Student: The target is a bacterial clan AA aspartic protease, or possibly one domain of it: MKAVLRGEIRNSIPYFRYRLGSDGTLELSSRHGNEITADTGFSGTIALPEETLERMAVEFAAVEEFRLADGQRVELPIFWGTVNLNGEEIETWFIPGDPLVGMEFFEVAGTQLNLDFKTGTIDLKR

The starting binder is an 87-residue minibinder: MSLRERLEELYEEYEEFRANNDDPSAAQIFIVEMMLRFLRDDIDAIAASPDPGSRRSRRRIRRAQRMLDGLQEKLDQLRAQEEEQQQ

Backbone model:
Amino acid sequence: MKAVLRGEIRNSIPYFRYRLGSDGTLELSSRHGNEITADTGFSGTIALPEETLERMAVEFAAVEEFRLADGQRVELPIFWGTVNLNGEEIETWFIPGDPLVGMEFFEVAGTQLNLDFKTGTIDLKR
Amino acid sequence: MSLRERLEELYEEYEEFRANNDDPSAAQIFIVEMMLRFLRDDIDAIAASPDPGSRRSRRRIRRAQRMLDGLQEKLDQLRAQEEEQQQ
Repeated sequence: MKAVLRGEIRNSIPYFRYRLGSDGTLELSSRHGNEITADTGFSGTIALPEETLERMAVEFAAVEEFRLADGQRVELPIFWGTVNLNGEEIETWFIPGDPLVGMEFFEVAGTQLNLDFKTGTIDLKR
Repeated sequence: MSLRERLEELYEEYEEFRANNDDPSAAQIFIVEMMLRFLRDDIDAIAASPDPGSRRSRRRIRRAQRMLDGLQEKLDQLRAQEEEQQQ
């Protein structure tokens, strides 16, 4: 199995990195960009701030209901767009929120998510 | 108009519709028609923008056109189902 995305664990929170491509795609990167939390408690794909989504090549696709941890239901817009991972383009959906990458994305992009608390690393492997 | 403002208008329009209509089939049709309008407005805005030929703009237009095709097919299906129920 080969790591396709690597990140760091800092203060017990695992992070990858992202930046916007000039064509409006989201580049997930091991080394460059802003932090995006790897959140195994988030069942979706990717959350990003509204102002970031506005700069991306995304299109409004639907409104879906999400259940919050406290049991409240919230309706959020879903946007279709593209993630670039090592030159591979992955069509996926985004919601507005703090930067998170969740279980559905890990399942689409990889086979194993490895957290090593002694080395402080997180790896998405394919 | 910002993305937040545009979405807020959609939510308000949908809530007003639901306040006056309990039919789930009519709600689905209303939603698809709202989404078609939203995407057409996006395409028009990109075409009127300073950089309609940029890679970002072309990527957005291609995606929006594919989504319009899929939503139109869904609308056709919903309309056919409604006609079948009406005799």

Where do they meet?

Tutor: The binder's three helices lie against a site that includes target strand residues Phe60, Ala61, Val63, Pro77 and Phe79. Helices 1 and 2 face these nonpolar side chains, while helix 3 runs past the target's acidic Asp23, Glu59, Glu89 and Glu91. All structures here, and all gains, losses and ties, are computational estimates rather than measurements. Each round edits the best binder so far, called the parent sequence, and is compared with it.

Student: Round 1 makes Asp42Asn and Arg59Asn. Asp42 sits near the like charge of target Glu59. Arg59 forms salt bridges to target Asp23 and Glu89, lies against Thr25 and Ala57, and hydrogen bonds to Thr82. What happens?

Tutor: The pair is predicted to be strongly deleterious, and the complex cannot be modelled with confidence. Losing the arginine's charge pairing probably outweighs any relief from repulsion, though the edits are not separated.

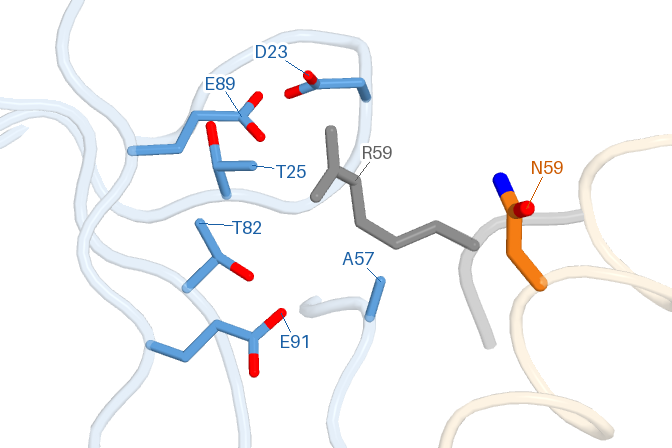
Arg59Asn near target Asp23, Thr82 and Glu89, with the old side chain gray, the new one orange and target residues blue. Only one of the repeated predictions is pictured each time, with dashes for its possible hydrogen bonds; the discussion ignores those that don't recur across predictions.

Student: Round 2 is Met35Ile, in helix 2, where the methionine rests on target Ala61.

Tutor: The modelled interface improves greatly, and this becomes the parent sequence. Ile35 contacts target Phe60, Ala61 and Ala62. A branched, less flexible hydrophobic side chain likely fits this stretch of strand more snugly.

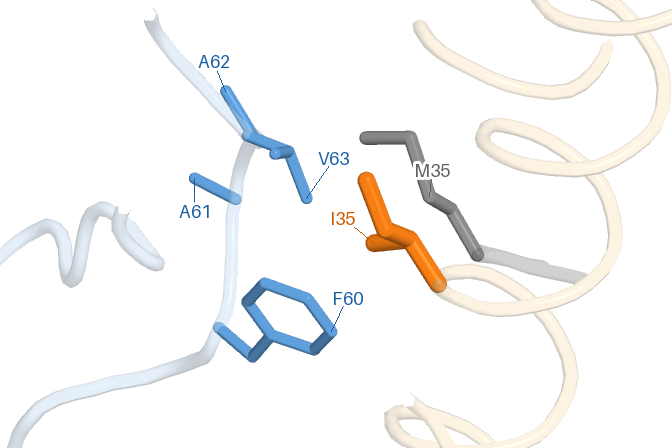
Met35Ile beside target Phe60, Ala61, Ala62 and Val63.

Student: Round 3 brings Leu10Phe and Tyr11Phe to helix 1. Leu10 touches target Phe60, and Tyr11 touches Pro77.

Tutor: Together they are predicted to be beneficial, and both join the parent sequence. Each phenylalanine keeps the old contact and also reaches target Val63, while binder Arg18 gains a salt bridge to target Glu75. The rings may cover the nonpolar patch better, but neither can be credited alone.

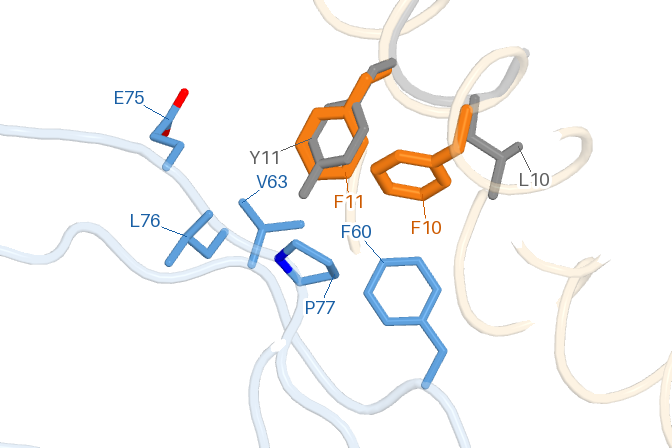
Leu10Phe and Tyr11Phe with target Phe60, Val63 and Pro77.

Student: Round 4 tries Phe11Tyr and Ile35Ala. Phe11 lies against target Val63 and Pro77, and Ile35 covers target Phe60 through Ala62.

Tutor: This scores far below the parent sequence, with no reliable arrangement of the two chains. Tyr11 was already present when round 2 improved, so suspicion falls on Ala35, which is probably too small to fill the isoleucine's space.

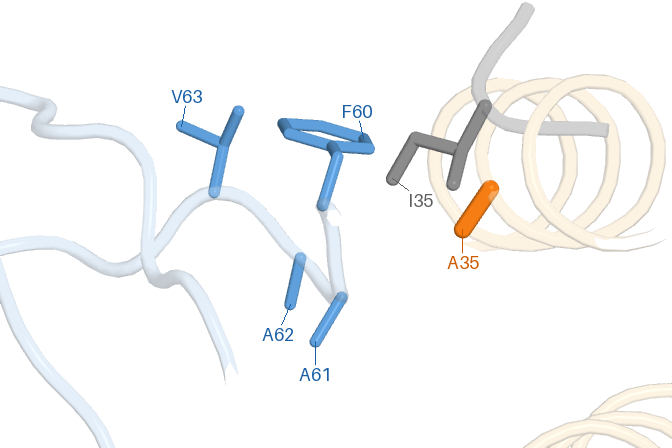
Ile35Ala opposite target Phe60, Ala61 and Ala62.

Student: Round 5 pairs Ile35Ala with Ile31Ala. Ile35 has the same strand contacts, and Ile31, a turn away, rests on target Val63.

Tutor: The change is computed to be highly unfavorable, and the binder's placement is again uncertain. Trimming both side chains presumably strips helix 2 of much of its hydrophobic contact surface.

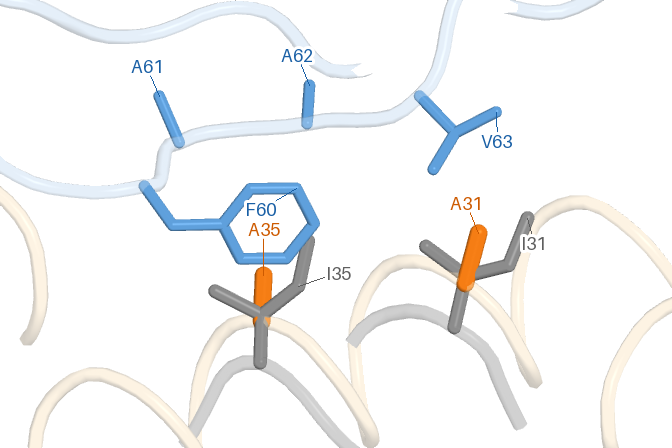
Ile31Ala and Ile35Ala facing target Phe60 through Val63.

Student: What about Ile35Ser and Met67Arg in round 6? Ile35 spans target Phe60 through Ala62, and Met67, in helix 3, meets target Glu59 and Ala61.

Tutor: They are predicted to weaken binding greatly. Ser35 retains only target Phe60, and Arg67 just grazes Ala61 without pairing with Glu59. Both edits put polar groups where nonpolar ones covered the strand, which may explain the loss.

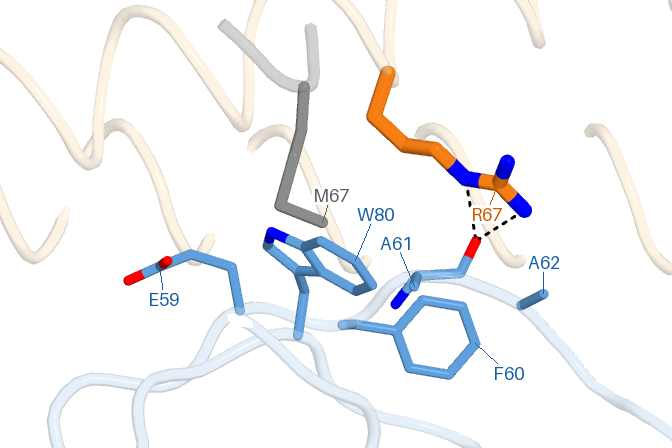
Met67Arg near target Glu59, Ala61 and Trp80.

Student: Round 7 makes Arg55Phe and Arg60Tyr in helix 3. Arg55 forms a salt bridge with target Asp23. Arg60 forms one with target Glu59 and leans on Ala57.

Tutor: The modelled interface deteriorates severely, leaving no trustworthy binding geometry. Aromatic rings cannot replace positive charges beside these acids, and their bulk may also interfere. This pair does not show which arginine matters more.

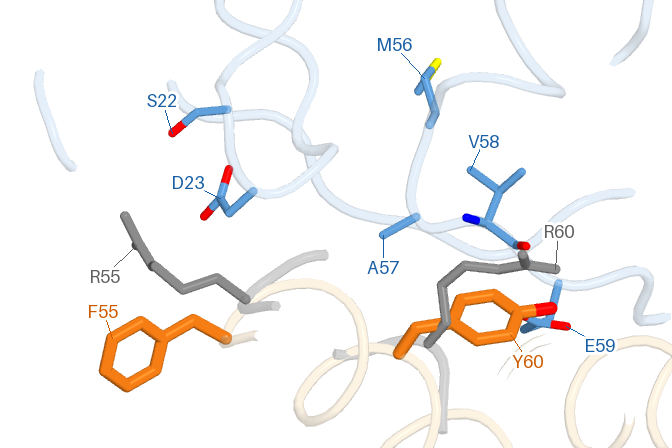
Arg55Phe and Arg60Tyr near target Asp23, Ala57 and Glu59, with the variant laid onto the earlier design's pose.

Student: Round 8 has Ser2Ala and Ile31Thr. Ser2, in a loop, only brushes target Glu54, while Ile31 contacts target Val63.

Tutor: These are predicted to be neutral, so the parent sequence stays. Ala2 is just as peripheral, and Thr31 still meets target Val63. Threonine shares isoleucine's branched shape, which may be enough here.

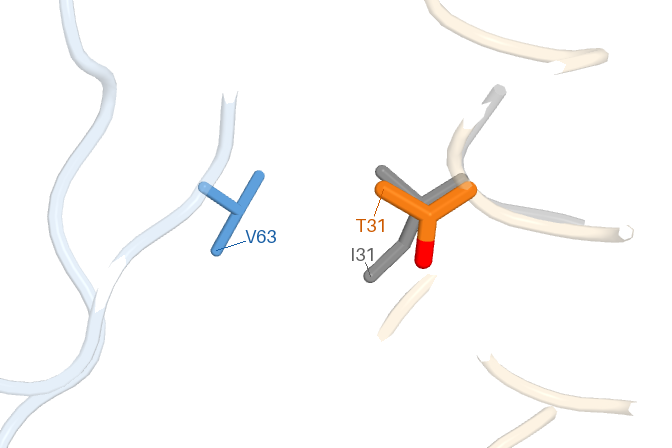
Ile31Thr next to target Val63.

Student: Round 9 tries Leu3Met and Arg18Lys. Leu3 nestles against target Leu53, Glu54 and Phe79, with a backbone hydrogen bond to Glu54. Arg18 pairs with target Glu75.

Tutor: The variant scores level with the parent sequence and is not kept. Met3 and Lys18 reproduce those interactions, probably because one remains hydrophobic and the other positive.

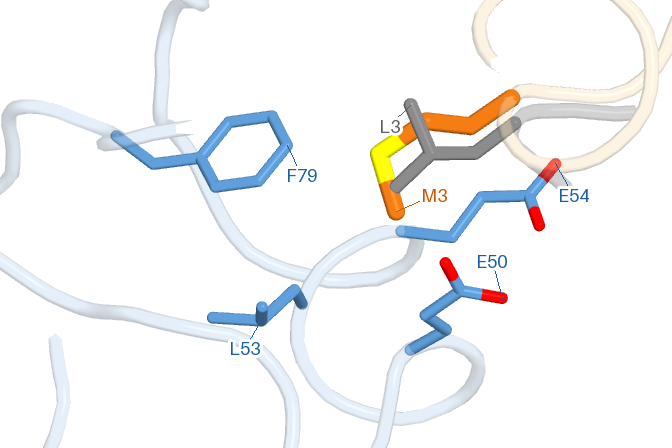
Leu3Met among target Leu53, Glu54 and Phe79.

Student: Round 10 combines Arg59His and Ala64Lys. Arg59 bridges target Asp23 and Glu89 and touches Thr25 and Ala57. Ala64 sits against target Glu59.

Tutor: The combination is computed to be unfavorable. Lys64 gains a salt bridge to target Glu59, but His59 makes no lasting contact with the target. Histidine is shorter and mostly uncharged, and the new bridge apparently does not make up for it.

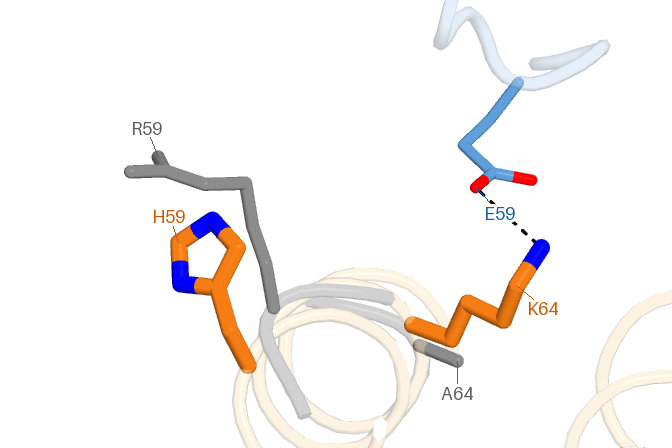
Arg59His and Ala64Lys with target Glu59, the old binder laid onto the new pose.

Student: Round 11 makes Ile31Thr and Ala64Ser, at the residues touching target Val63 and Glu59 respectively.

Tutor: The predicted effect is neutral, and neither is carried forward. Thr31 again keeps its contact, and Ser64 hydrogen bonds to target Glu59. That bond brings no evident gain, perhaps because it merely replaces bonds to water.

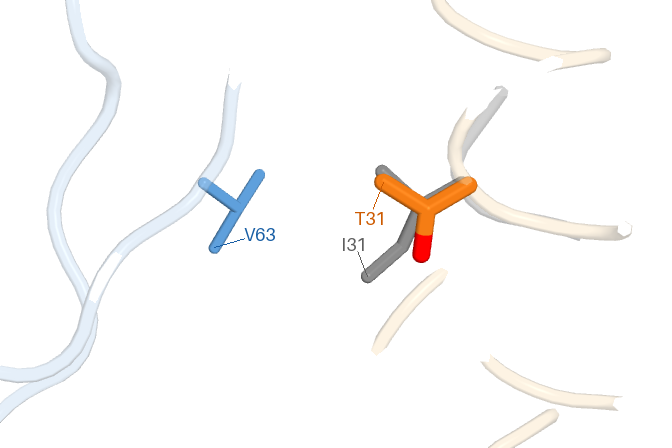
Ile31Thr against target Val63.

Student: Round 12 pairs Arg4Lys with Arg59His. Arg4 has a salt bridge to target Glu50, and Arg59 has its bridges to target Asp23 and Glu89.

Tutor: This is predicted to weaken binding. Lys4 touches target Glu50 without the bridge, and His59 only skims target Thr82 and Glu91. Every replacement of Arg59 so far accompanies a decline, suggesting that its reach and charge matter, although it never changes alone.

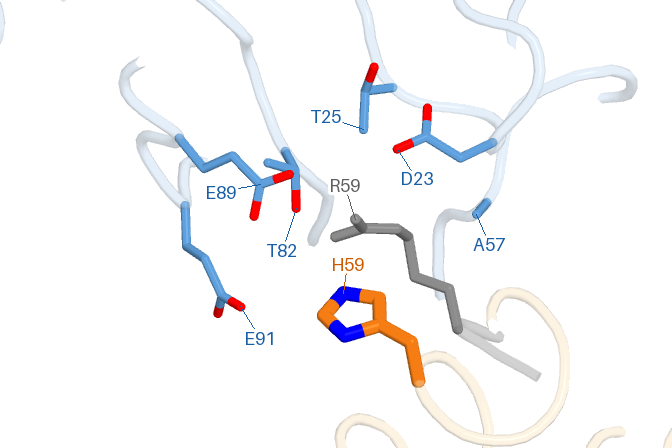
Arg59His near target Asp23, Thr82, Glu89 and Glu91.

Student: Round 13 is Ile35Gln with Phe38Tyr. Both old residues contact target Phe60, and Ile35 also covers Ala61 and Ala62.

Tutor: The result falls far below the parent sequence in score. Tyr38 still meets target Phe60, while Gln35 trades its packing for a hydrogen bond to the backbone of target Ala61. That looks like a poor exchange, consistent with the alanine and serine variants, though the tyrosine may contribute.

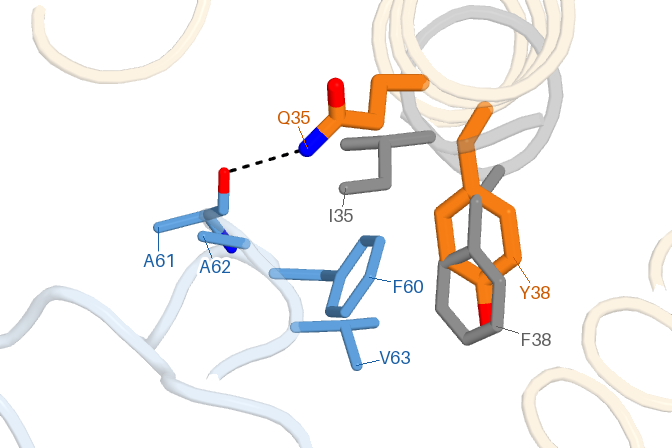
Ile35Gln and Phe38Tyr along target Phe60, Ala61 and Ala62.

Student: Round 14 makes Tyr14Phe and Arg55Leu. Tyr14 touches and hydrogen bonds to target Glu75, and Arg55 pairs with target Asp23.

Tutor: The modelled interface is about as good as before, so the parent sequence stands. Phe14 hardly reaches target Glu75, and Leu55 rests on Asp23 without a charge. Both polar interactions seem dispensable, which points toward position 60 as the trouble in round 7.

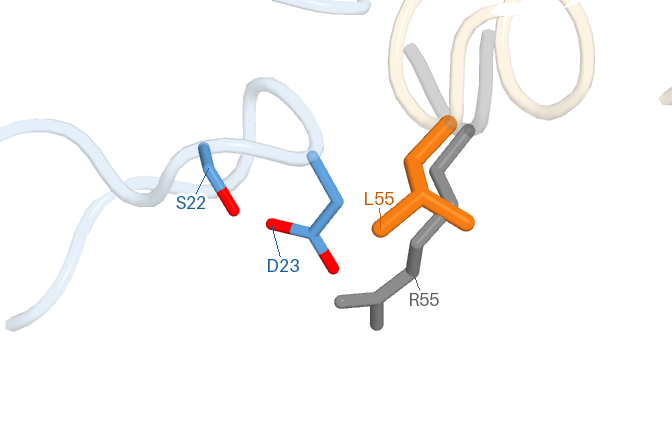
Arg55Leu beside target Ser22 and Asp23.

Student: Round 15 changes only Arg60Asn. The arginine lies against target Ala57 and Glu59, forming a salt bridge with the latter.

Tutor: It is predicted to be strongly deleterious. Asn60 loses target Glu59 and scarcely meets Ala57, and binder Arg56 and Arg59 shed some contacts too. As a lone edit, it shows that this position matters in the model, probably because a long, positive side chain steadies helix 3.

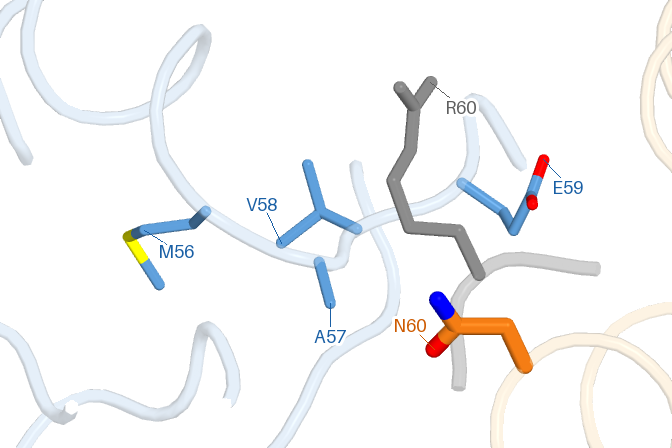
Arg60Asn near target Ala57 and Glu59.

Student: Round 16 is Leu7Met, at a helix 1 residue tucked against target Phe60, Pro77 and Phe79.

Tutor: The edit is computed to make no real difference and is set aside. Met7 touches the same residues, so either hydrophobic side chain seems to fit.

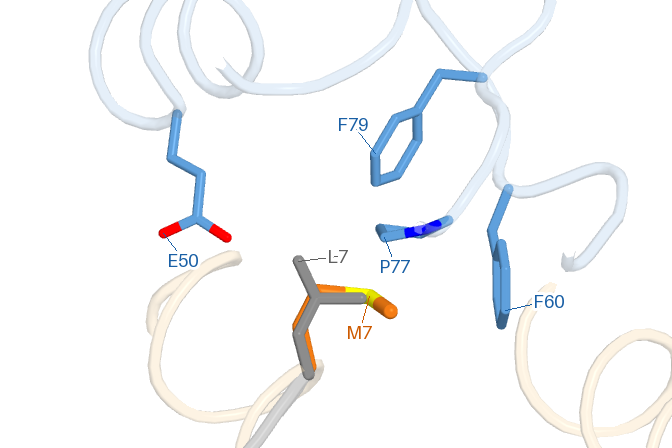
Leu7Met among target Phe60, Pro77 and Phe79.

Student: Round 17 tries Phe10Tyr. Phe10 contacts target Phe60 and Val63.

Tutor: It scores about the same as the parent sequence, which is retained. Yet Tyr10 has no persistent target contact. Binder Met34 picks up target Phe60 and might compensate, but the contacts do not clearly explain the tie.

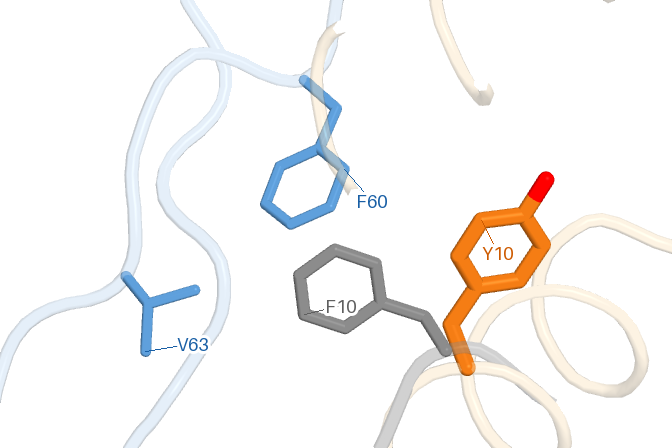
Phe10Tyr near target Phe60 and Val63.

Student: Round 18 makes Ala64Arg and Leu71Val. Ala64 abuts target Glu59, and Leu71 makes only glancing contact with target Ala61.

Tutor: The pair is computed to be very unfavorable, and no dependable complex emerges. Serine is tolerated at position 64, whereas lysine and arginine both appear in poorer variants, so space may be limited. Val71 could also destabilize the helix, since valine favors helices less than leucine does.

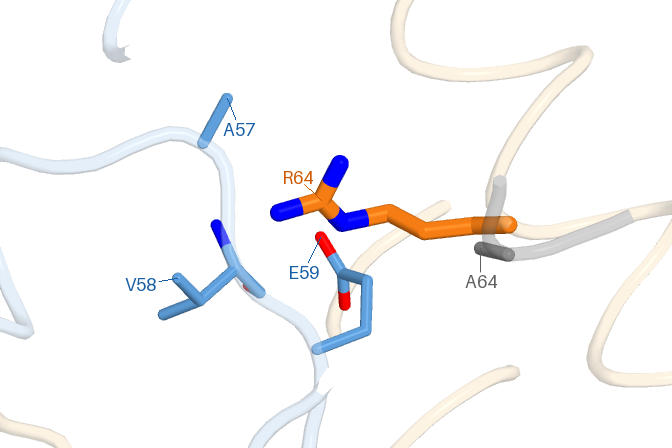
Ala64Arg near target Glu59, with the variant laid onto the earlier design's pose.

Student: Round 19 makes Arg55Ala and Arg63Gly. Arg55 pairs with target Asp23. Arg63 forms a salt bridge with target Glu91, hydrogen bonds to Thr82 and the Ala57 backbone, and lies against Glu59, Trp80 and Gly81.

Tutor: These edits are predicted to strengthen binding, and both enter the parent sequence. Ala55 still touches target Asp23, while Gly63 hardly touches Glu59. Binder Arg66 now pairs with target Glu91, and binder Arg59 gains a hydrogen bond to the Asp23 backbone. Thinning the cluster of arginines may ease crowding or repulsion, but the contacts alone do not explain the gain, and neither edit is isolated.

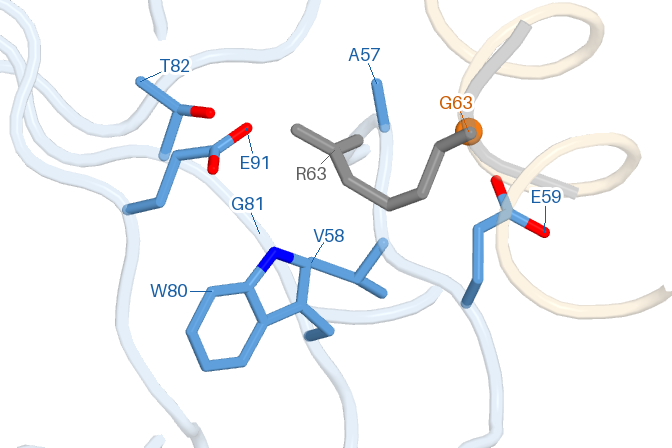
Arg63Gly near target Glu59, Trp80, Thr82 and Glu91.

Student: Which design comes out best overall?

Tutor: The one from round 19, which carries Leu10Phe, Tyr11Phe, Met35Ile, Arg55Ala and Arg63Gly. It scores far above the start and has a confidently predicted interface.

Its sequence is: MSLRERLEEFFEEYEEFRANNDDPSAAQIFIVEMILRFLRDDIDAIAASPDPGSARSRRRIRGAQRMLDGLQEKLDQLRAQEEEQQQ

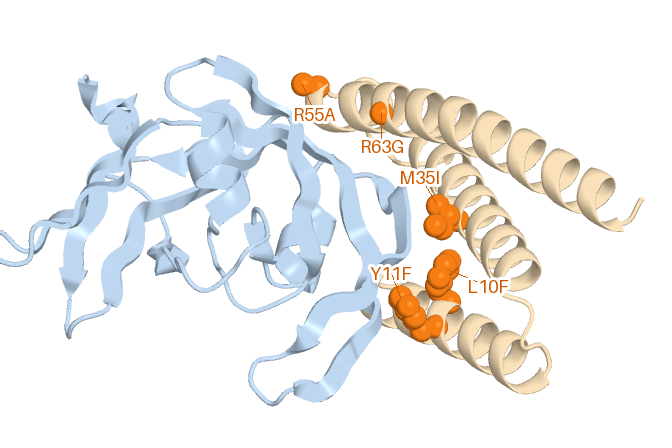
The whole final complex, with the target pale blue, the binder pale orange and side chains that differ from the start as orange spheres.

Student: So what does this target want from a binder?

Tutor: The predictions favor hydrophobic cover over target Phe60 through Val63, Pro77 and Phe79. Binder Ile35 is the clearest preference, supported by Phe38 and the Phe10 and Phe11 pair, although position 10 accepts tyrosine. Leucine or methionine serves at binder positions 3 and 7, and isoleucine or threonine at 31.

On the acidic side, they favor long, positive side chains in particular places: binder Arg60 against target Glu59 and, on less direct evidence, binder Arg59 between target Asp23 and Glu89. Binder positions 55 and 63 can do without arginine, so an existing salt bridge is not always worth keeping.

The predictions argue against shrinking binder position 35 or making it polar, and against replacing Arg59 or Arg60. More tentatively, they favor keeping binder position 64 small and position 67 nonpolar, even with the target's Glu59 close by.